Swapping residues in a nanobody against a cupin domain

The target is a cupin domain from Actinomycetes: MGRRISGGNSLEIWRLRLPPNTSVEGVPHAPGTNEHLLVAAGRLTAGPTNDPRELAAGDLLAFAGDAPHTYRTTKTAADVTVVIASPVQT

The starting nanobody, numbered sequentially rather than by an antibody scheme: QVQLVESGGGSVQAGGSLRLSCAASGYTGSRLEIGWFRQAPGKEREGVAALQWSLGLRYYADSVKGRFTVSLDNAKNTVYLQMNSLKPEDTALYYCAAQPEGSIPDVAWEGFDYWGQGTQVTVSA

Predicted starting complex, target first:
Amino acid sequence: MGRRISGGNSLEIWRLRLPPNTSVEGVPHAPGTNEHLLVAAGRLTAGPTNDPRELAAGDLLAFAGDAPHTYRTTKTAADVTVVIASPVQT
Amino acid sequence: QVQLVESGGGSVQAGGSLRLSCAASGYTGSRLEIGWFRQAPGKEREGVAALQWSLGLRYYADSVKGRFTVSLDNAKNTVYLQMNSLKPEDTALYYCAAQPEGSIPDVAWEGFDYWGQGTQVTVSA
């Protein structure tokens, strides 16, 4: 989607559409990275692999993106906006 | 022109393991959005496991989660499907498929335009 550097962080903004009945594993991003999920539609379970949370449309979850993380749908698809905030390395 | 060549199929008893390989060539970028699909006799082709590079994601159909692992060897431009704890219902023709370069990244079982010839996996009881 897009990338912007602001306040000493690189920001990546993605629209991610998840089909039903799908399990997703995210590898850790760079150290110090934070991930924000805004659910635009549907329902999913997402977050750190050890502590995922149930989310529905309109919910926002923030978690440390530099550890293993997951997204999972069941009978409904989900549409999320993902913001990855990573420290700028200079 | 993207070209995909599968290997590693065969016959195995239930509970066994196989590793499928997909060698990819004919592309200009360093990343390739590759997925594994399968089609059993009398059934529709279904997505099994795939890689999404932009967010570092690996994704799986519920039916294979925990048993199958997709991975990449960058040095060989080869994607692997490690299949463990195989069941007779995993018997199918397995395809490697790739999205065109420049595709908008997503978690999808659609948009795969390049296909290998398939490799047969047969799991006996």

Every structure and every effect on binding here is a computed prediction, not a measurement.

Round 1. The binder's L55 (CDR2) touches target W14 and L16; in CDR3, P105 touches W14 and I104 has no steady partner. Tighter or looser binding after L55M, I104V and P105F? Prediction: tighter, so this becomes the reference, the best design so far. M55 reaches target W14, V82 and I84, and V104 meets R15 and R17. F105 rests on L16 and forms backbone hydrogen bonds with R15 and R17. Proline lacks a backbone NH, so replacing it may help CDR3 pair with this strand, though the swaps share the credit.

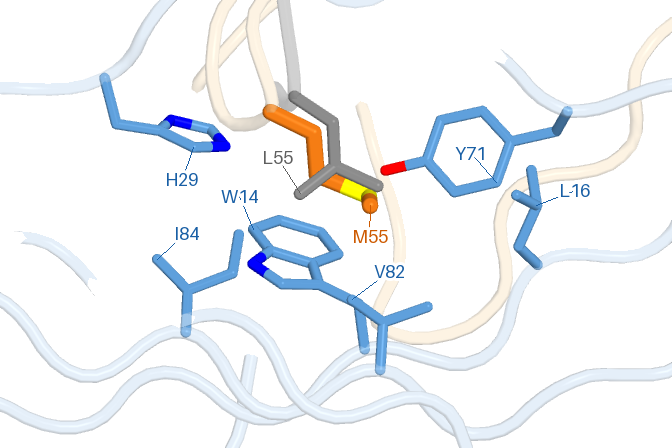
L55M near target W14, V82 and I84, with old side chains gray, new ones orange and target residues blue. In every panel, a dashed line is a polar contact in that particular model; the description keeps to bonds found in a majority of the models.

Round 2. The binder's G56 bonds to target V27's backbone, R58 forms a salt bridge with E25, and V104 touches R15 and R17. True or false: G56M, R58Y and V104W would favor binding. Prediction: false; they strongly disfavor it. The salt bridge goes, as does the backbone bond from binder S103 to target R15. Lost charge pairing or added bulk could be responsible.

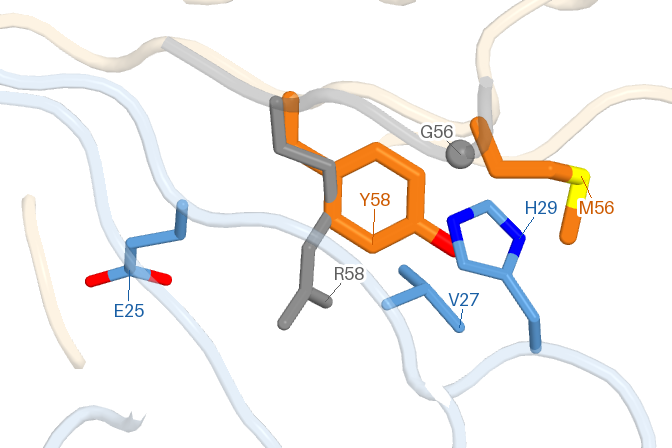
R58Y and G56M near target E25 and V27.

Round 3. In CDR2, L57 nestles against target L16, V24 and Y71, and Y59 against V24. Do L57F and Y59M leave affinity intact? Prediction: no, it drops sharply. F57 trades L16 for W14 and G26, M59 adds T22, and the binder shifts, losing backbone bonds to target V27 and R15. The ring may be too large for leucine's niche.

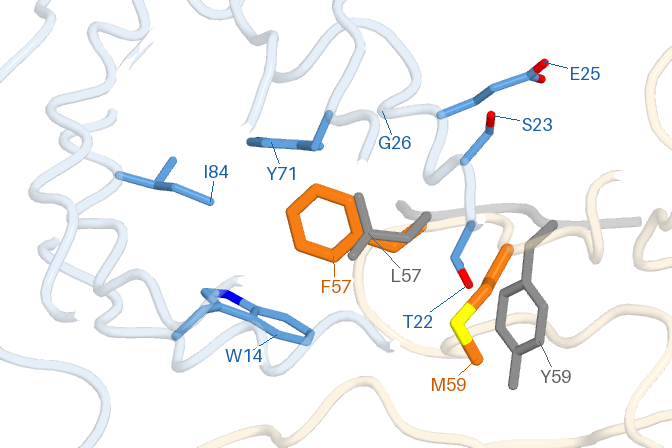
L57F and Y59M near target W14, T22 and Y71.

Round 4. Neither Q99 nor G111, both in CDR3, steadily contacts the target. How would you describe the impact of Q99L and G111A on binding? Prediction: positive, and both enter the reference. The new residues also stay off the target, while neighboring contacts reshuffle. The contacts don't explain the gain; a better-organized loop is one possibility.

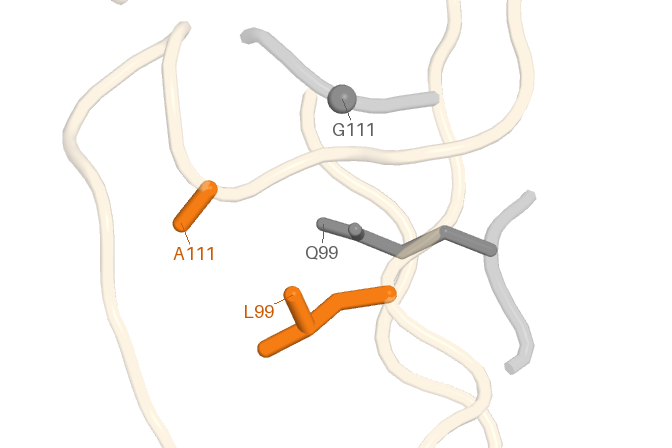
Q99L and G111A, with no target residue close enough to draw.

Round 5. The binder's S54 grazes target W14, and L57 occupies its hydrophobic niche. Tighter or looser after S54R and L57S? Prediction: looser. R54 gains a salt bridge with target E12, but S57 loses L16 and only brushes V24 and Y71. Small, polar serine probably leaves the niche underfilled.

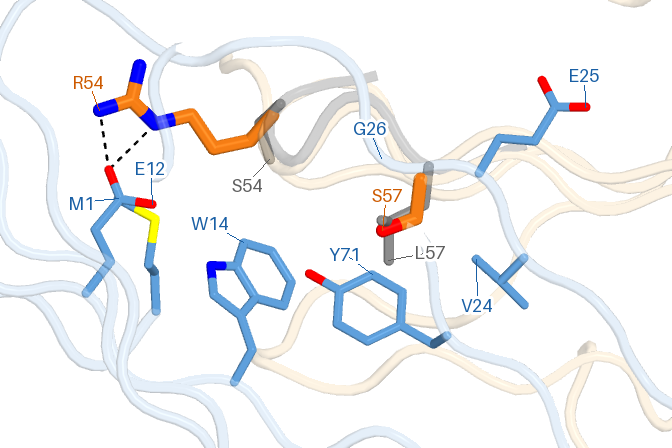
L57S and S54R near target E12, V24 and Y71.

Round 6. The binder's S103 touches target W14 and hydrogen-bonds to the backbones of I13 and R15; L57 sits as before. True or false: L57S and S103G would improve on the reference. Prediction: false; binding weakens. G103 keeps only the R15 bond, and S57 again makes scant contact. Two losses sharing L57S cast suspicion on it.

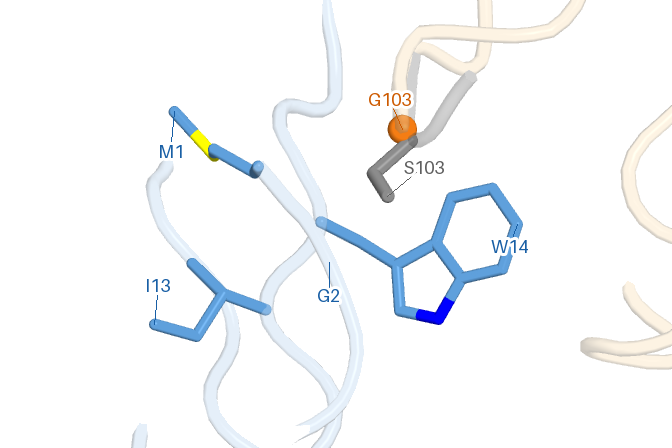
S103G near target I13 and W14.

Round 7. The binder's G102 skims target W14, while L57 meets L16, V24 and Y71. Does affinity survive L57G and G102S? Prediction: no, it falls steeply. S102 still only skims W14, but G57 vacates the niche, and binder G56 loses its bond to target V27. Leucine seems to brace the surrounding stretch of CDR2.

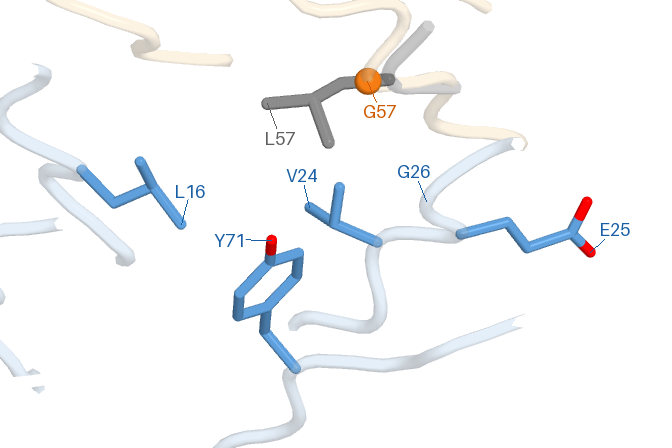
L57G near target L16, V24 and Y71.

Round 8. Binder G102 lies lightly against target W14, and S103 bonds to I13 and R15. What impact would G102E and S103G have on binding? Prediction: positive, and both join the reference. E102 makes a backbone bond with target M1, while G103 retains the one with R15. Glycine may let the loop settle differently, though neither swap is tested alone. Round 6 now looks more like the fault of L57S.

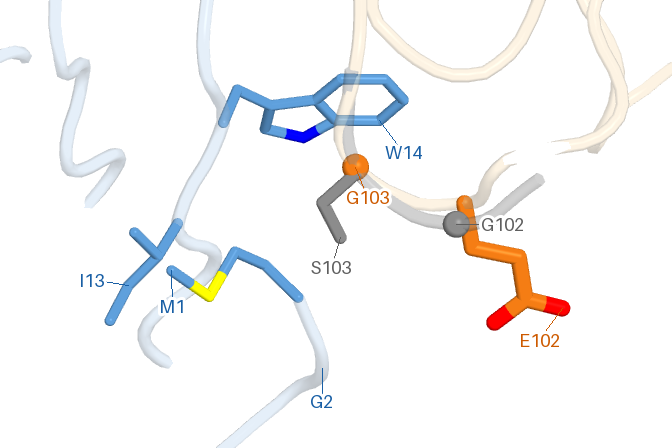
S103G and G102E near target M1, I13 and W14.

Round 9. The binder's V107 (CDR3) rests on target P19, and S54 grazes W14. Tighter or looser after S54R and V107M? Prediction: much looser. R54 leans on W14, and M107 adds L18. Extra contacts don't explain a loss, but long methionine may fit poorly where compact valine sat.

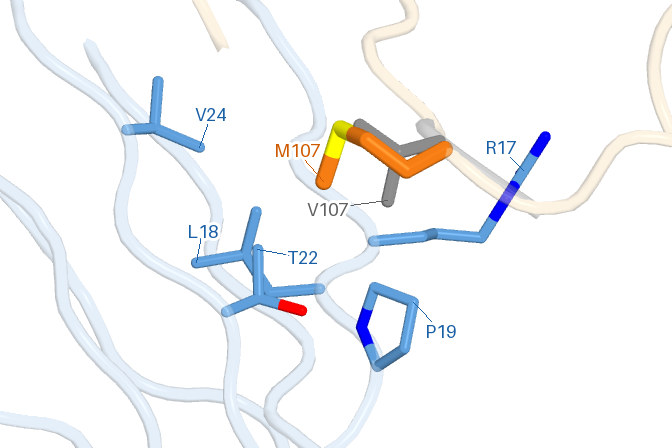
V107M near target L18 and P19.

Round 10. The binder's I34 (CDR1) and W109 (CDR3) have no steady target partner, and S54 has only its faint W14 contact. True or false: I34V, S54R and W109E would favor binding. Prediction: false; binding is essentially unaffected, and the reference stays. V34 and E109 remain off the target. R54 pairs with target E12, but exposed salt bridges often add little because water competes for both charges.

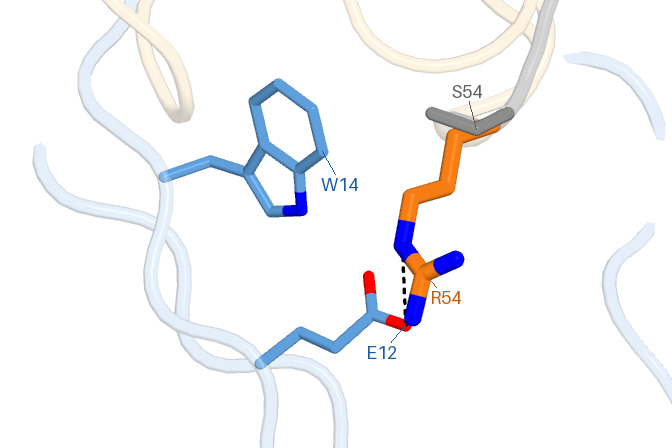
S54R near target E12 and W14.

Round 11. The binder's R58 hydrogen-bonds backbone to backbone with target E25, and Y59 touches T22. Do R58P and Y59F preserve affinity? Prediction: no, it plunges. No reliable bound arrangement emerges, so new contacts can't be read. Proline cannot donate a backbone hydrogen bond and plausibly disrupts the pairing with this strand.

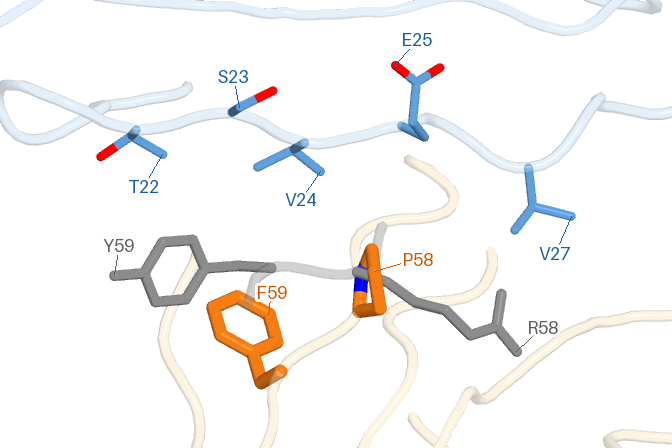
R58P and Y59F near target T22 and E25.

Round 12. Again, binder I34 is off the target and S54 brushes W14. What is the impact on binding of just I34V and S54R? Prediction: negligible, and neither is kept. R54 meets target M1, W14 and E12 but also approaches the like-charged R3, perhaps offsetting any benefit. Comparison with round 10 suggests W109E matters little, and S54R's apparent harmlessness points to V107M in round 9.

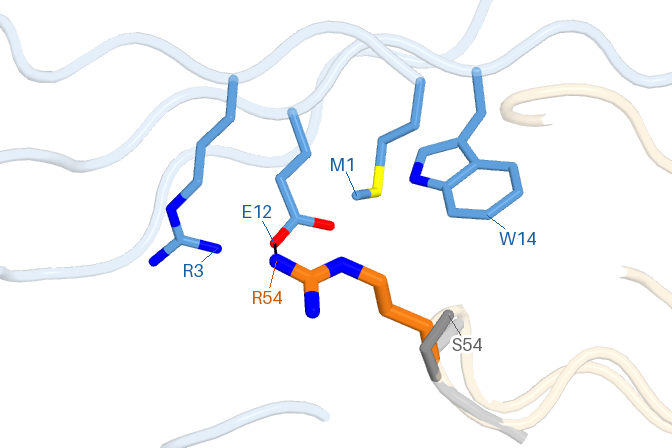
S54R near target R3, E12 and W14.

Round 13. Binder L57 touches target L16, V24 and Y71, and V107 touches P19. Tighter or looser after L57A and V107M? Prediction: far looser. A57 hardly reaches the target, M107 adds L18, and binder M55 loses target I84. Alanine is probably too short for the niche, though either swap could be costly.

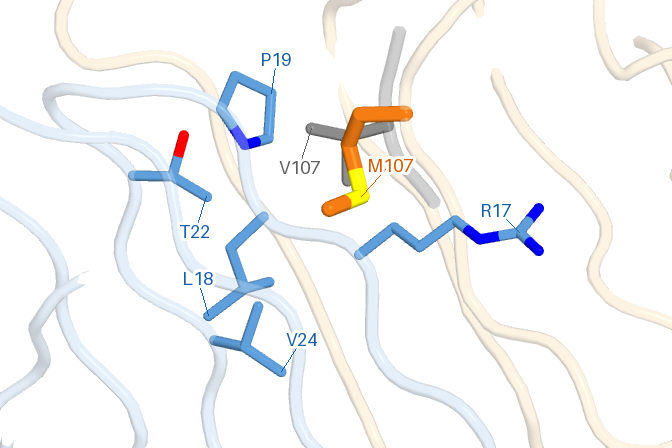
V107M near target R17, L18 and P19.

Round 14. The binder's D106 forms a salt bridge with target R17, and S54 grazes W14. True or false: S54D and D106T would favor binding. Prediction: false; they disfavor it. D54 gains nothing, and T106 replaces the salt bridge with a hydrogen bond to R17's backbone. The missing charge may matter, as may placing an acid near target E12.

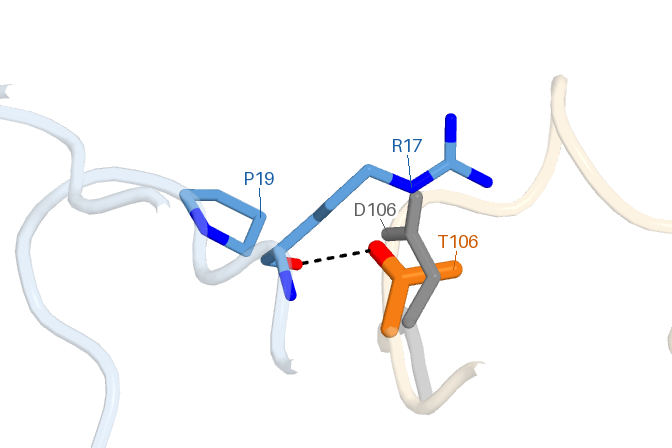
D106T near target R17 and P19.

Round 15. In CDR2, Q52 lies against target W14 and L57 fills its niche. Is affinity intact after Q52Y and L57G? Prediction: no, it drops heavily. The complex is too uncertain for contacts to be assigned. L57G also featured in round 7's large loss, so tyrosine's own effect is unclear.

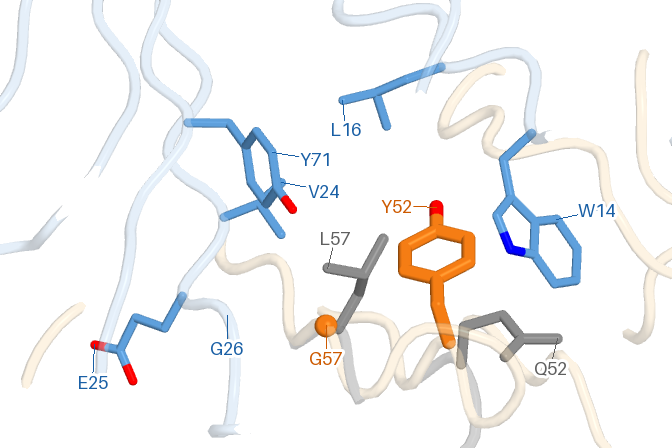
L57G and Q52Y near target W14, L16 and V24.

Round 16. Binder G103 bonds to target R15's backbone, and D106 pairs with R17. How would G103L and D106R affect binding? Prediction: very negatively. No dependable docking is found. Arginine would face a like charge in target R17, and leucine may crowd a spot that accommodates serine or glycine.

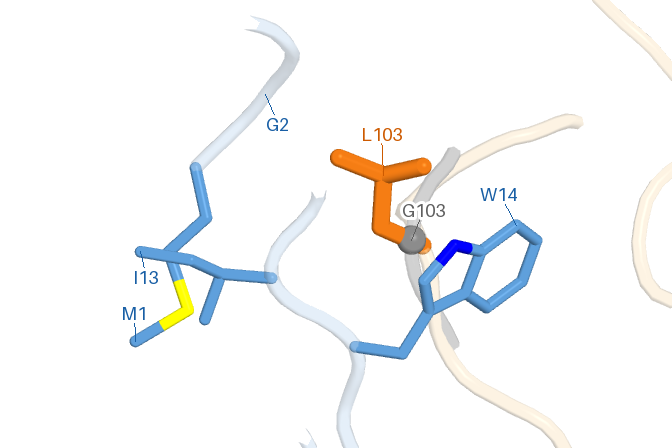
G103L near target M1, I13 and W14.

Round 17. The binder's Q52, G56 and V107 contact target W14, V27 and P19, respectively. Tighter or looser after Q52I, G56R and V107M? Prediction: much looser. I52 keeps W14 and R56 adds a bond to P28's backbone, but M107 only brushes P19. Binder M55 and F105 lose target I84 and V24, respectively. V107M is again a suspect, though bulk at position 56 also accompanied round 2's loss.

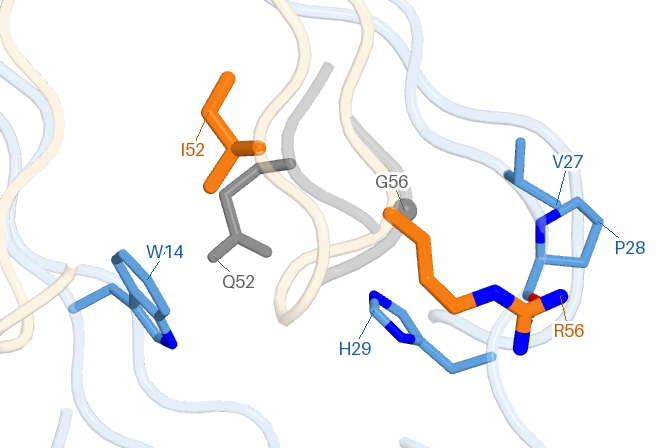
G56R and Q52I near target W14, V27 and P28.

Round 18. Binder G103 bonds to target R15, while F105 bonds to R15 and R17 and covers L16 and V24. True or false: G103F and F105Q would favor binding. Prediction: false; they greatly weaken it. The binder's placement becomes unreliable. Polar glutamine probably suits that hydrophobic patch poorly, and phenylalanine may overfill position 103.

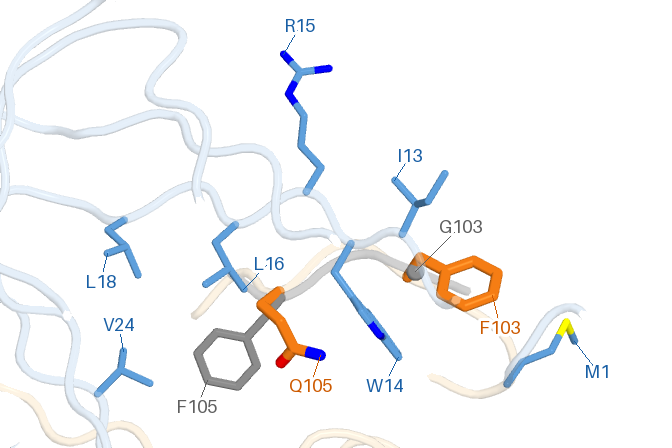
F105Q and G103F near target W14, L16 and V24.

The best design overall comes from round 8, carries L55M, Q99L, G102E, S103G, I104V, P105F and G111A, and is predicted to bind far better than the start: QVQLVESGGGSVQAGGSLRLSCAASGYTGSRLEIGWFRQAPGKEREGVAALQWSMGLRYYADSVKGRFTVSLDNAKNTVYLQMNSLKPEDTALYYCAALPEEGVFDVAWEAFDYWGQGTQVTVSA

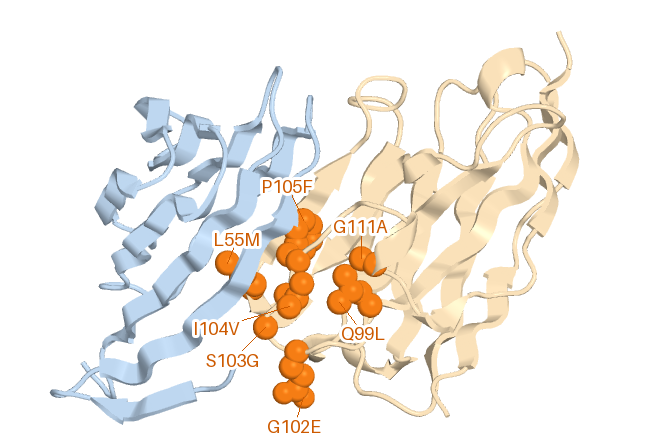
The final complex, with the target pale blue, the binder pale orange and side chains that differ from the start as orange spheres.

For this target, the predictions favor backbone pairing around a hydrophobic center. The binder's G56 and R58 bond to target V27 and E25, while E102, G103 and F105 bond to M1, R15 and R17. Between them, the favored side chains are methionine at 55 against target W14, L16, V82 and I84, leucine at 57 against L16, V24 and Y71, and phenylalanine at 105 over L16 and V24. At the edges, the predictions favor an acid at binder position 106 facing target R17 and compact valine at 107 on P19.

Although the swaps always come in groups, the predictions argue against shrinking or enlarging the binder's L57, bulk at 56 or 103, proline at 58, a polar residue at 105, removing or reversing the charge at 106, and methionine at 107. An extra salt bridge from position 54 brings no predicted gain.